Scientist: The target is MOCS2A from Caerostris, or possibly one domain of it: MQDDKVCVKLLFFAKARELMEKHEMETLFPPGPYNLRSLLLQIFKVCENLQPIAENIILAINEDYIDKMKKIILKDGDEIAVIPPLSGG

The starting design is a nanobody, numbered sequentially along its chain: QVQLAETGGGLVQPGGARTLSCAASESVSRFIILGWYRQAPGKPRELVAEILGGGDINYGDSLKGRFTISRDNAANTVNLQMNNLAPEDTALYYCNAIRFPSSEEVDYWGQGTQVTVSS

The predicted pose of the binder on its target:
């Protein structure tokens, strides 16, 4: 069971970095497949400190924004950017 | 414990419109998913609309265009605007929210509000 997990790197920007108190983190995700909905749920399960910005968070994988219509297959070493909206400050 | 309270149901004429509102006991901005479901008698509960974190919206089959979901952070509500209602829209409408306290996914449901479209 657990040997199927995928090692991903989460990258935290702006308010997300402040809330997580780090700018990146390696972690194991279940193998998927994912869509935008299930990926959001998995990230918040691992990163509960992000809850204050849940409404406005945007995800990108390997520098590309996620197309909600497509299935997401994660691979070892994929980078998932956690991007809150930029405030005027 | 999060509590959700739906309002806005009632009797509506065919072709009419109705806005349902769901008030949450915590800020709606803290939930990763907010949504509305409905259940007609003798049928399974089905998704009407949901808002994902980041603002993307999913609608149930054939409901996009007639139904619109929105979040109102000032009123602390999630709202469902329903237009051009027909008898087949008669159902009990439920608010749903997903919040991740700590290490566990937890779904919250309201008690529902009835919408009845007369013939």

How does it sit?

Colleague: The structures and binding effects we discuss are model predictions, not experimental findings. The binder's I32, I33, L52 and F100 cover a largely hydrophobic helical face formed by the target's L36, R37, L40, L41, F44 and K45. Binder S29 and G54 hydrogen-bond to the backbone of a neighboring target loop, around E55. Salt bridges join binder E50 to target R37 and binder R71 to target E55.

Scientist: The first round pairs R30→H in CDR1 with G53→D in CDR2. What do the old residues touch?

Colleague: R30 grazes the target's Q51, P52 and A54, while G53 lies lightly against L40, A54, E55 and I57. The pair is a predicted loss, with no reliable placement for the variant. Aspartate may be unwelcome between hydrophobic groups and an acidic residue, but this round cannot separate the substitutions. The start remains our reference, the design to beat.

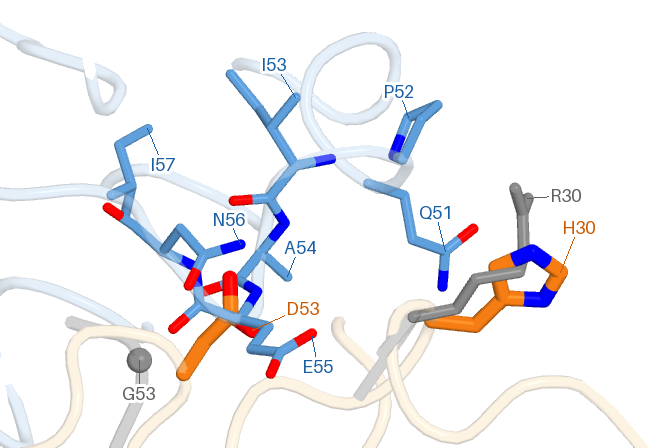
G53→D and R30→H laid onto the earlier pose near target Q51 through I57, with old side chains gray, new ones orange and target residues blue. Only one of the repeated predictions is pictured each time, with dashes for its possible hydrogen bonds; the text follows the consensus of the predictions, so the two can differ.

Scientist: What about I33→V with G54→R?

Colleague: I33 rests on the target's R37 and L41, and G54 makes backbone hydrogen bonds with E55 and I57. Predicted affinity falls, and the pose is uncertain. Arginine could crowd that backbone pairing, though the shorter valine might also contribute.

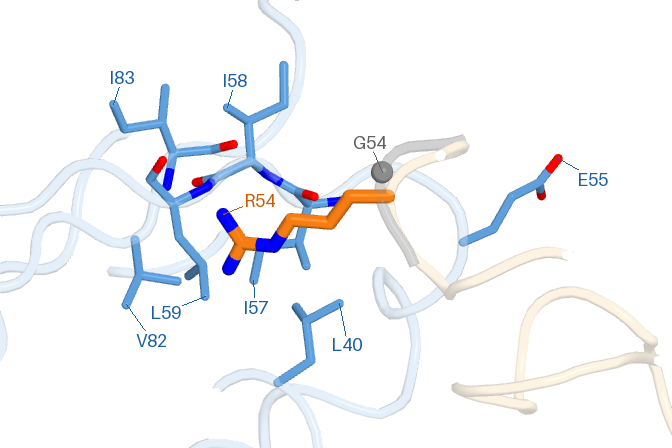
G54→R laid onto the earlier pose near target L40, E55 and I57.

Scientist: And R30→H alone?

Colleague: Again the arginine only skims the target's Q51, P52 and A54. Predicted binding is weaker, without a dependable pose. So the first round's loss need not come from aspartate, although such light contacts don't explain this one.

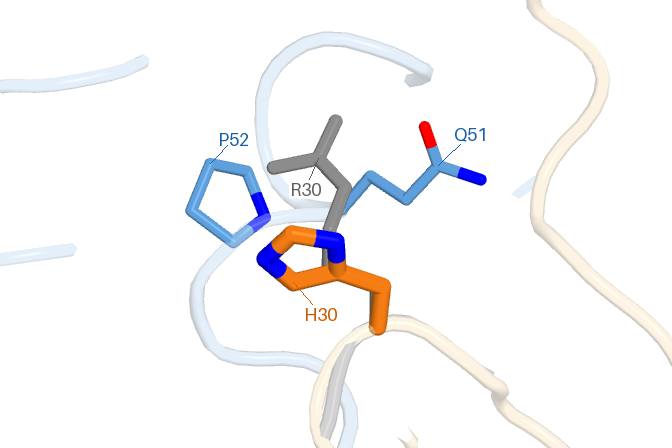
R30→H laid onto the earlier pose beside target Q51 and P52.

Scientist: Next come L52→A and F100→W together.

Colleague: L52 leans on the target's L36 and R37, and F100 in CDR3 covers L41, F44 and K45. This is predicted to destabilize the complex, leaving its arrangement unclear. Alanine gives up hydrophobic surface and tryptophan demands more room; either could be responsible.

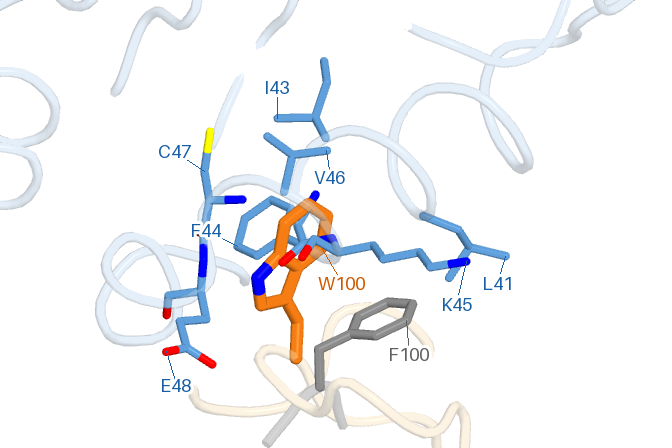
F100→W laid onto the earlier pose near target L41, F44 and K45.

Scientist: What happens with S29→G?

Colleague: S29 sits against the target's E55, and their backbones share a hydrogen bond. Predicted affinity is lower, and no trustworthy pose emerges. Glycine could still form that bond, so the cost may lie in lost side-chain contact or a floppier CDR1.

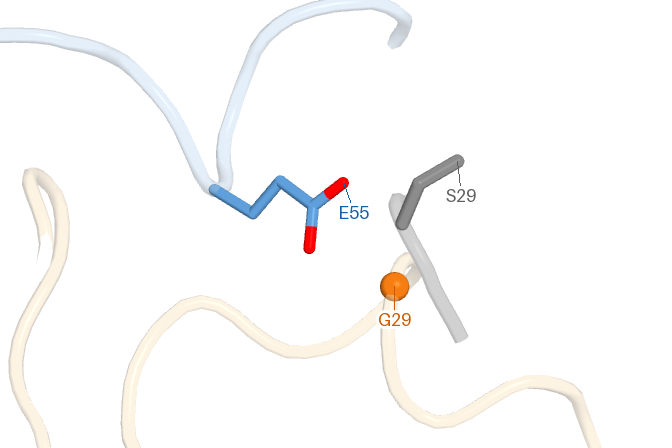
S29→G beside target E55.

Scientist: How does S102→T fare in CDR3?

Colleague: The serine's contact is a backbone hydrogen bond to the target's E48. Threonine brings a predicted loss and an unsettled binding mode. Its branched side chain may disfavor the loop shape that presents that bond.

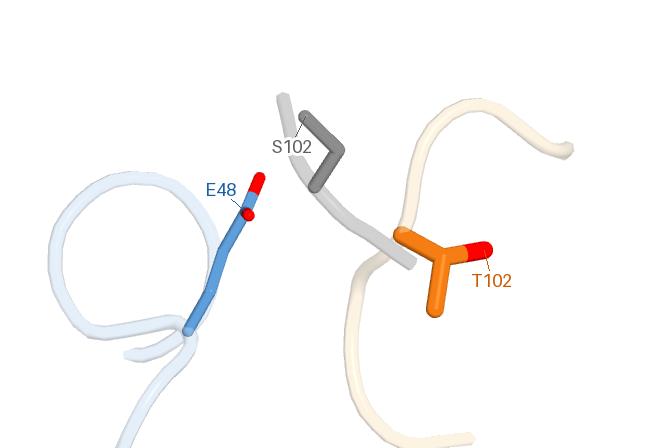
S102→T beside target E48.

Scientist: What about F31→R, back in CDR1?

Colleague: F31 just brushes the target's A54 and E55. Predicted binding is weaker, with no convincing placement. A nearby glutamate evidently doesn't guarantee a benefit from positive charge. The ring might support the binder's own loop, but the contacts don't settle that.

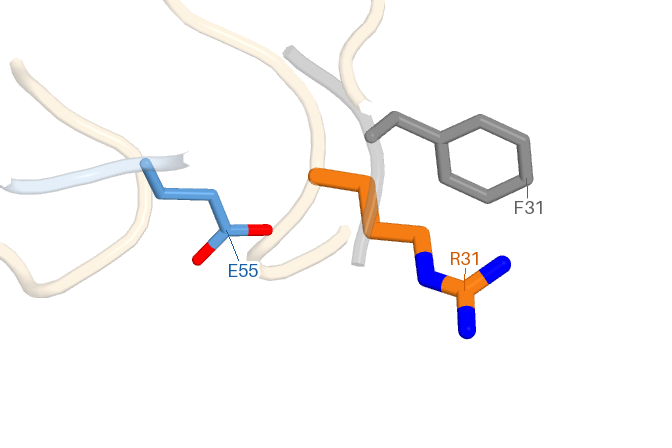
F31→R near target E55.

Scientist: And R30→S?

Colleague: This removes the long side chain that grazes the target's Q51, P52 and A54. In this background predicted affinity falls, and the pose is unreliable. As with histidine, the contacts offer no clear reason.

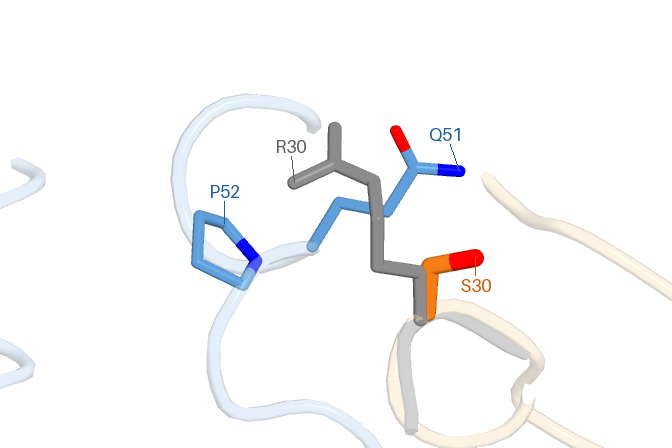
R30→S laid onto the earlier pose beside target Q51 and P52.

Scientist: What does G54→N do by itself?

Colleague: It replaces the glycine paired with the backbone of the target's E55 and I57. The substitution is predicted to destabilize the complex, and its contacts can't be assigned with confidence. Even a modest side chain may not fit such a close approach.

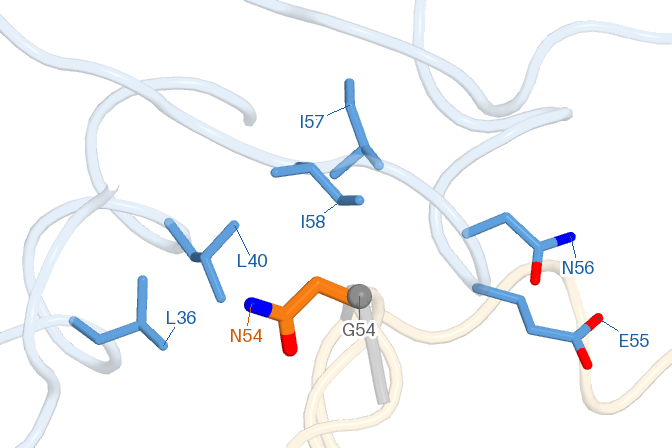
G54→N laid onto the earlier pose near target L40 and E55 through I58.

Scientist: And G54→E?

Colleague: The same backbone bonds to E55 and I57 are involved. Predicted affinity is lower, again with an unresolved pose. Positive, neutral and negative replacements have now all appeared in losing variants, which suggests that space or backbone geometry matters more than charge.

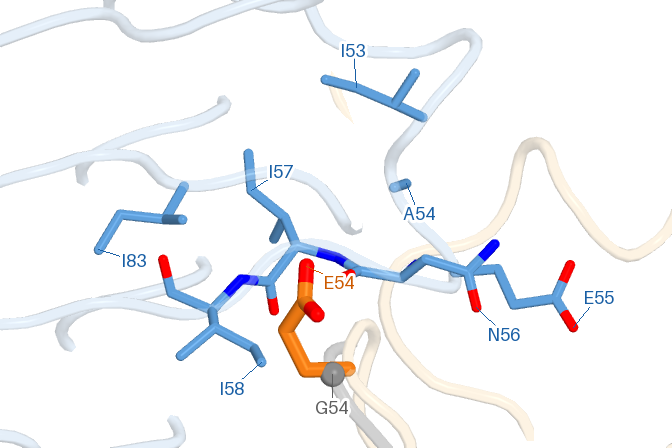
G54→E laid onto the earlier pose near target I53 through I58.

Scientist: The next round combines I32→V and F100→L.

Colleague: I32 contacts the target's L40 and F44, while F100 lies across L41, F44 and K45. Together they give a predicted loss and no credible pose. Trimming both side chains around F44 may remove too much packing, though neither can be blamed individually. The reference is still the starting design.

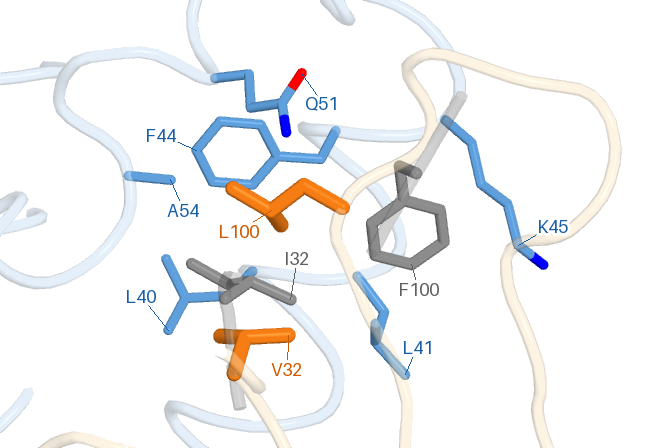
F100→L and I32→V around target L40, L41, F44 and K45.

Scientist: What about S103→G?

Colleague: S103 in CDR3 makes only glancing contact with the target's K45 and E48. This is a predicted gain. G103 forms a backbone hydrogen bond to E48, probably because glycine lets the loop adopt a shape less accessible to serine. The variant becomes the reference.

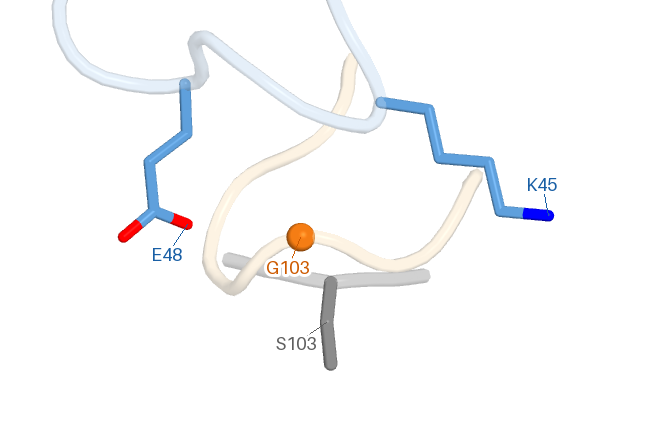
S103→G near target K45 and E48.

Scientist: On that background, what does F100→L do alone?

Colleague: Here F100 covers the target's L41, F44 and K45 and has a backbone hydrogen bond to Q51. Predicted affinity is essentially unchanged. Leucine keeps F44 and K45 but loses L41 and the Q51 bond, and G103's bond to E48 disappears too. The contacts don't explain why this costs so little, but an aromatic ring seems dispensable here. The reference keeps F100.

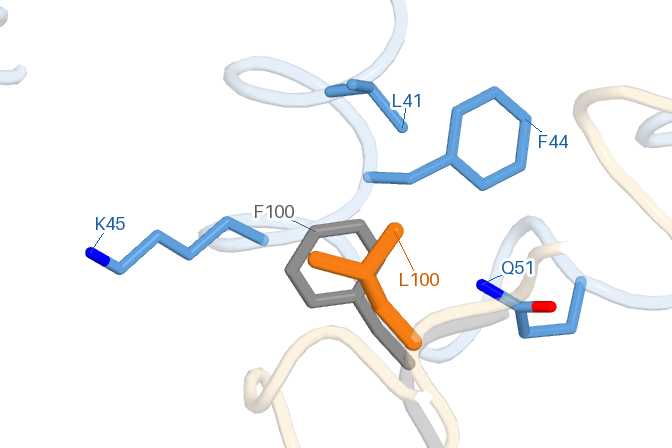
F100→L near target L41, F44, K45 and Q51.

Scientist: Now R30→S and I32→V together?

Colleague: In the reference, R30 rests against the target's P52 and I32 against F44. Predicted affinity rises. V32 still meets F44, while S30 only skims Q51 and A54, so no obvious new contact explains it. Both substitutions appeared in earlier losses, suggesting that their effects depend on each other or on the background, which now includes G103. Both are carried forward, with neither credited alone.

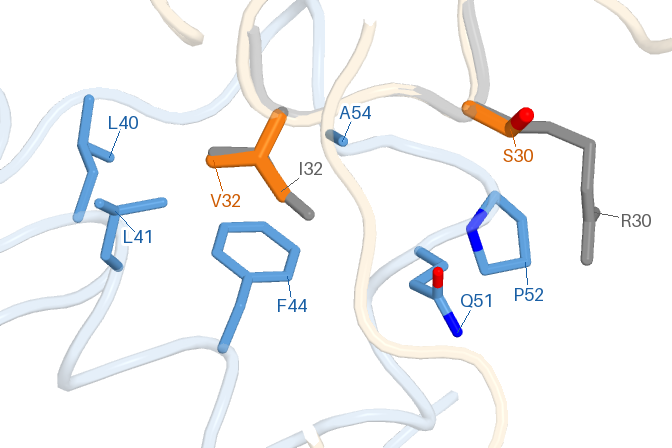
I32→V and R30→S near target F44, Q51, P52 and A54.

Scientist: How about L52→Y in CDR2?

Colleague: L52 now nestles among the target's L36, R37 and L40. The result is a large predicted loss, with no dependable pose. Tyrosine is probably too bulky or rigid for that spot. Alanine was also part of a losing variant, consistent with a preference for leucine's size, so L52 stays.

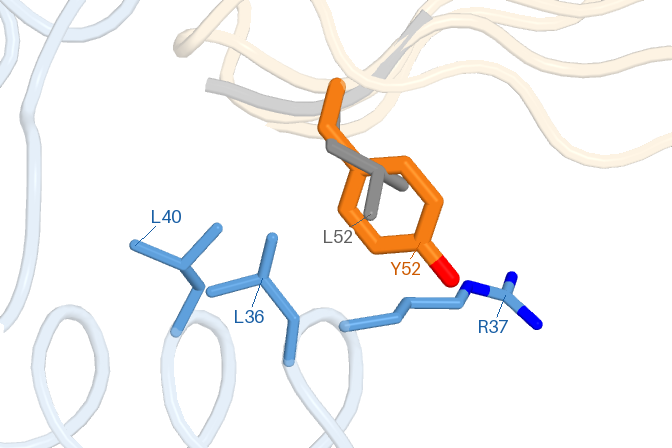
L52→Y among target L36, R37 and L40.

Scientist: And G53→A next door?

Colleague: G53 has only faint contact with the target's L40, A54, E55 and I57. Predicted binding is much stronger. A53 fits against L40, F44 and A54, and binder G54 trades its backbone bond with I57 for one with A54 while keeping E55. The methyl group likely fills a small hydrophobic gap, which would suit aspartate poorly. This is the new reference.

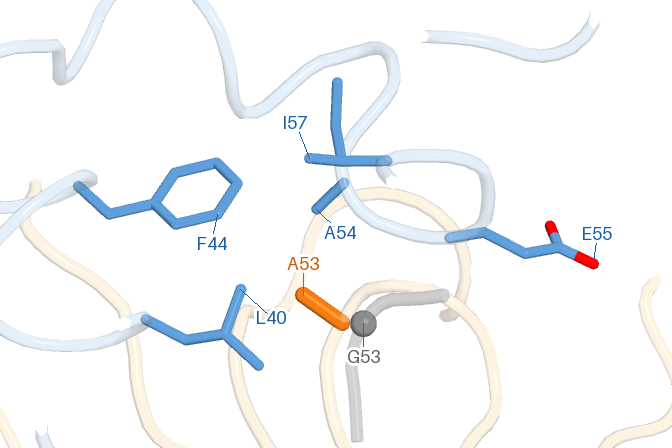
G53→A near target L40, F44, A54, E55 and I57.

Scientist: What does P101→R do?

Colleague: P101 in CDR3 sits at the fringe of the target's E48. Predicted affinity is higher, and the substitution is kept. R101 also only grazes E48, with no salt bridge, but binder F100 now contacts that residue. Removing proline may let the loop settle closer, and longer-range attraction to the glutamate could help.

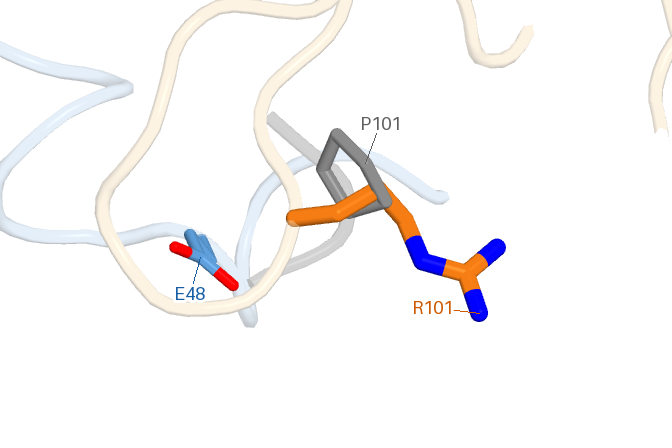
P101→R beside target E48.

Scientist: Which design comes out best overall?

Colleague: The one carrying R30→S, I32→V, G53→A, P101→R and S103→G. Its predicted binding is far stronger than the start's, and its modelled interface is confident: QVQLAETGGGLVQPGGARTLSCAASESVSSFVILGWYRQAPGKPRELVAEILAGGDINYGDSLKGRFTISRDNAANTVNLQMNNLAPEDTALYYCNAIRFRSGEEVDYWGQGTQVTVSS

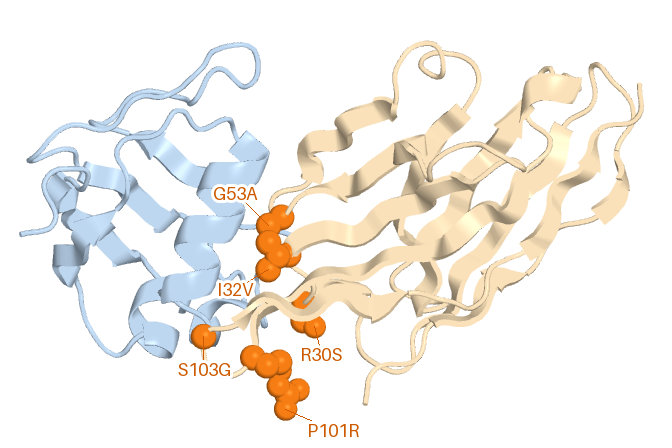
The final complex, with the target pale blue, the binder pale orange and side chains that differ from the start as orange spheres.

Scientist: So what does this target want from a binder?

Colleague: The predictions favor closely fitted hydrophobic side chains over its helical face: valine at binder position 32, isoleucine at 33, leucine at 52 and phenylalanine at 100, where leucine can be tolerated. Alanine at 53, against the target's L40, F44 and A54, gives the clearest single gain.

Around that core, they favor backbone hydrogen bonds: binder S29 and G54 to the target's E55 loop, and S102 and G103 to its E48, with arginine preferred over proline at 101. Binder E50, D56 and R71 form salt bridges with target R37, K68 and E55, and binder N73 hydrogen-bonds to E55, though none of these was varied.

They argue against replacing G54, putting tyrosine at 52, or making the substitutions S29→G, F31→R, S102→T and R30→H. Most of those losses arose in the starting background and lack a reliable pose, so their causes remain inferences. Serine at 30 is favored only in company with V32 and G103, so a substitution is best judged in the design that will carry it.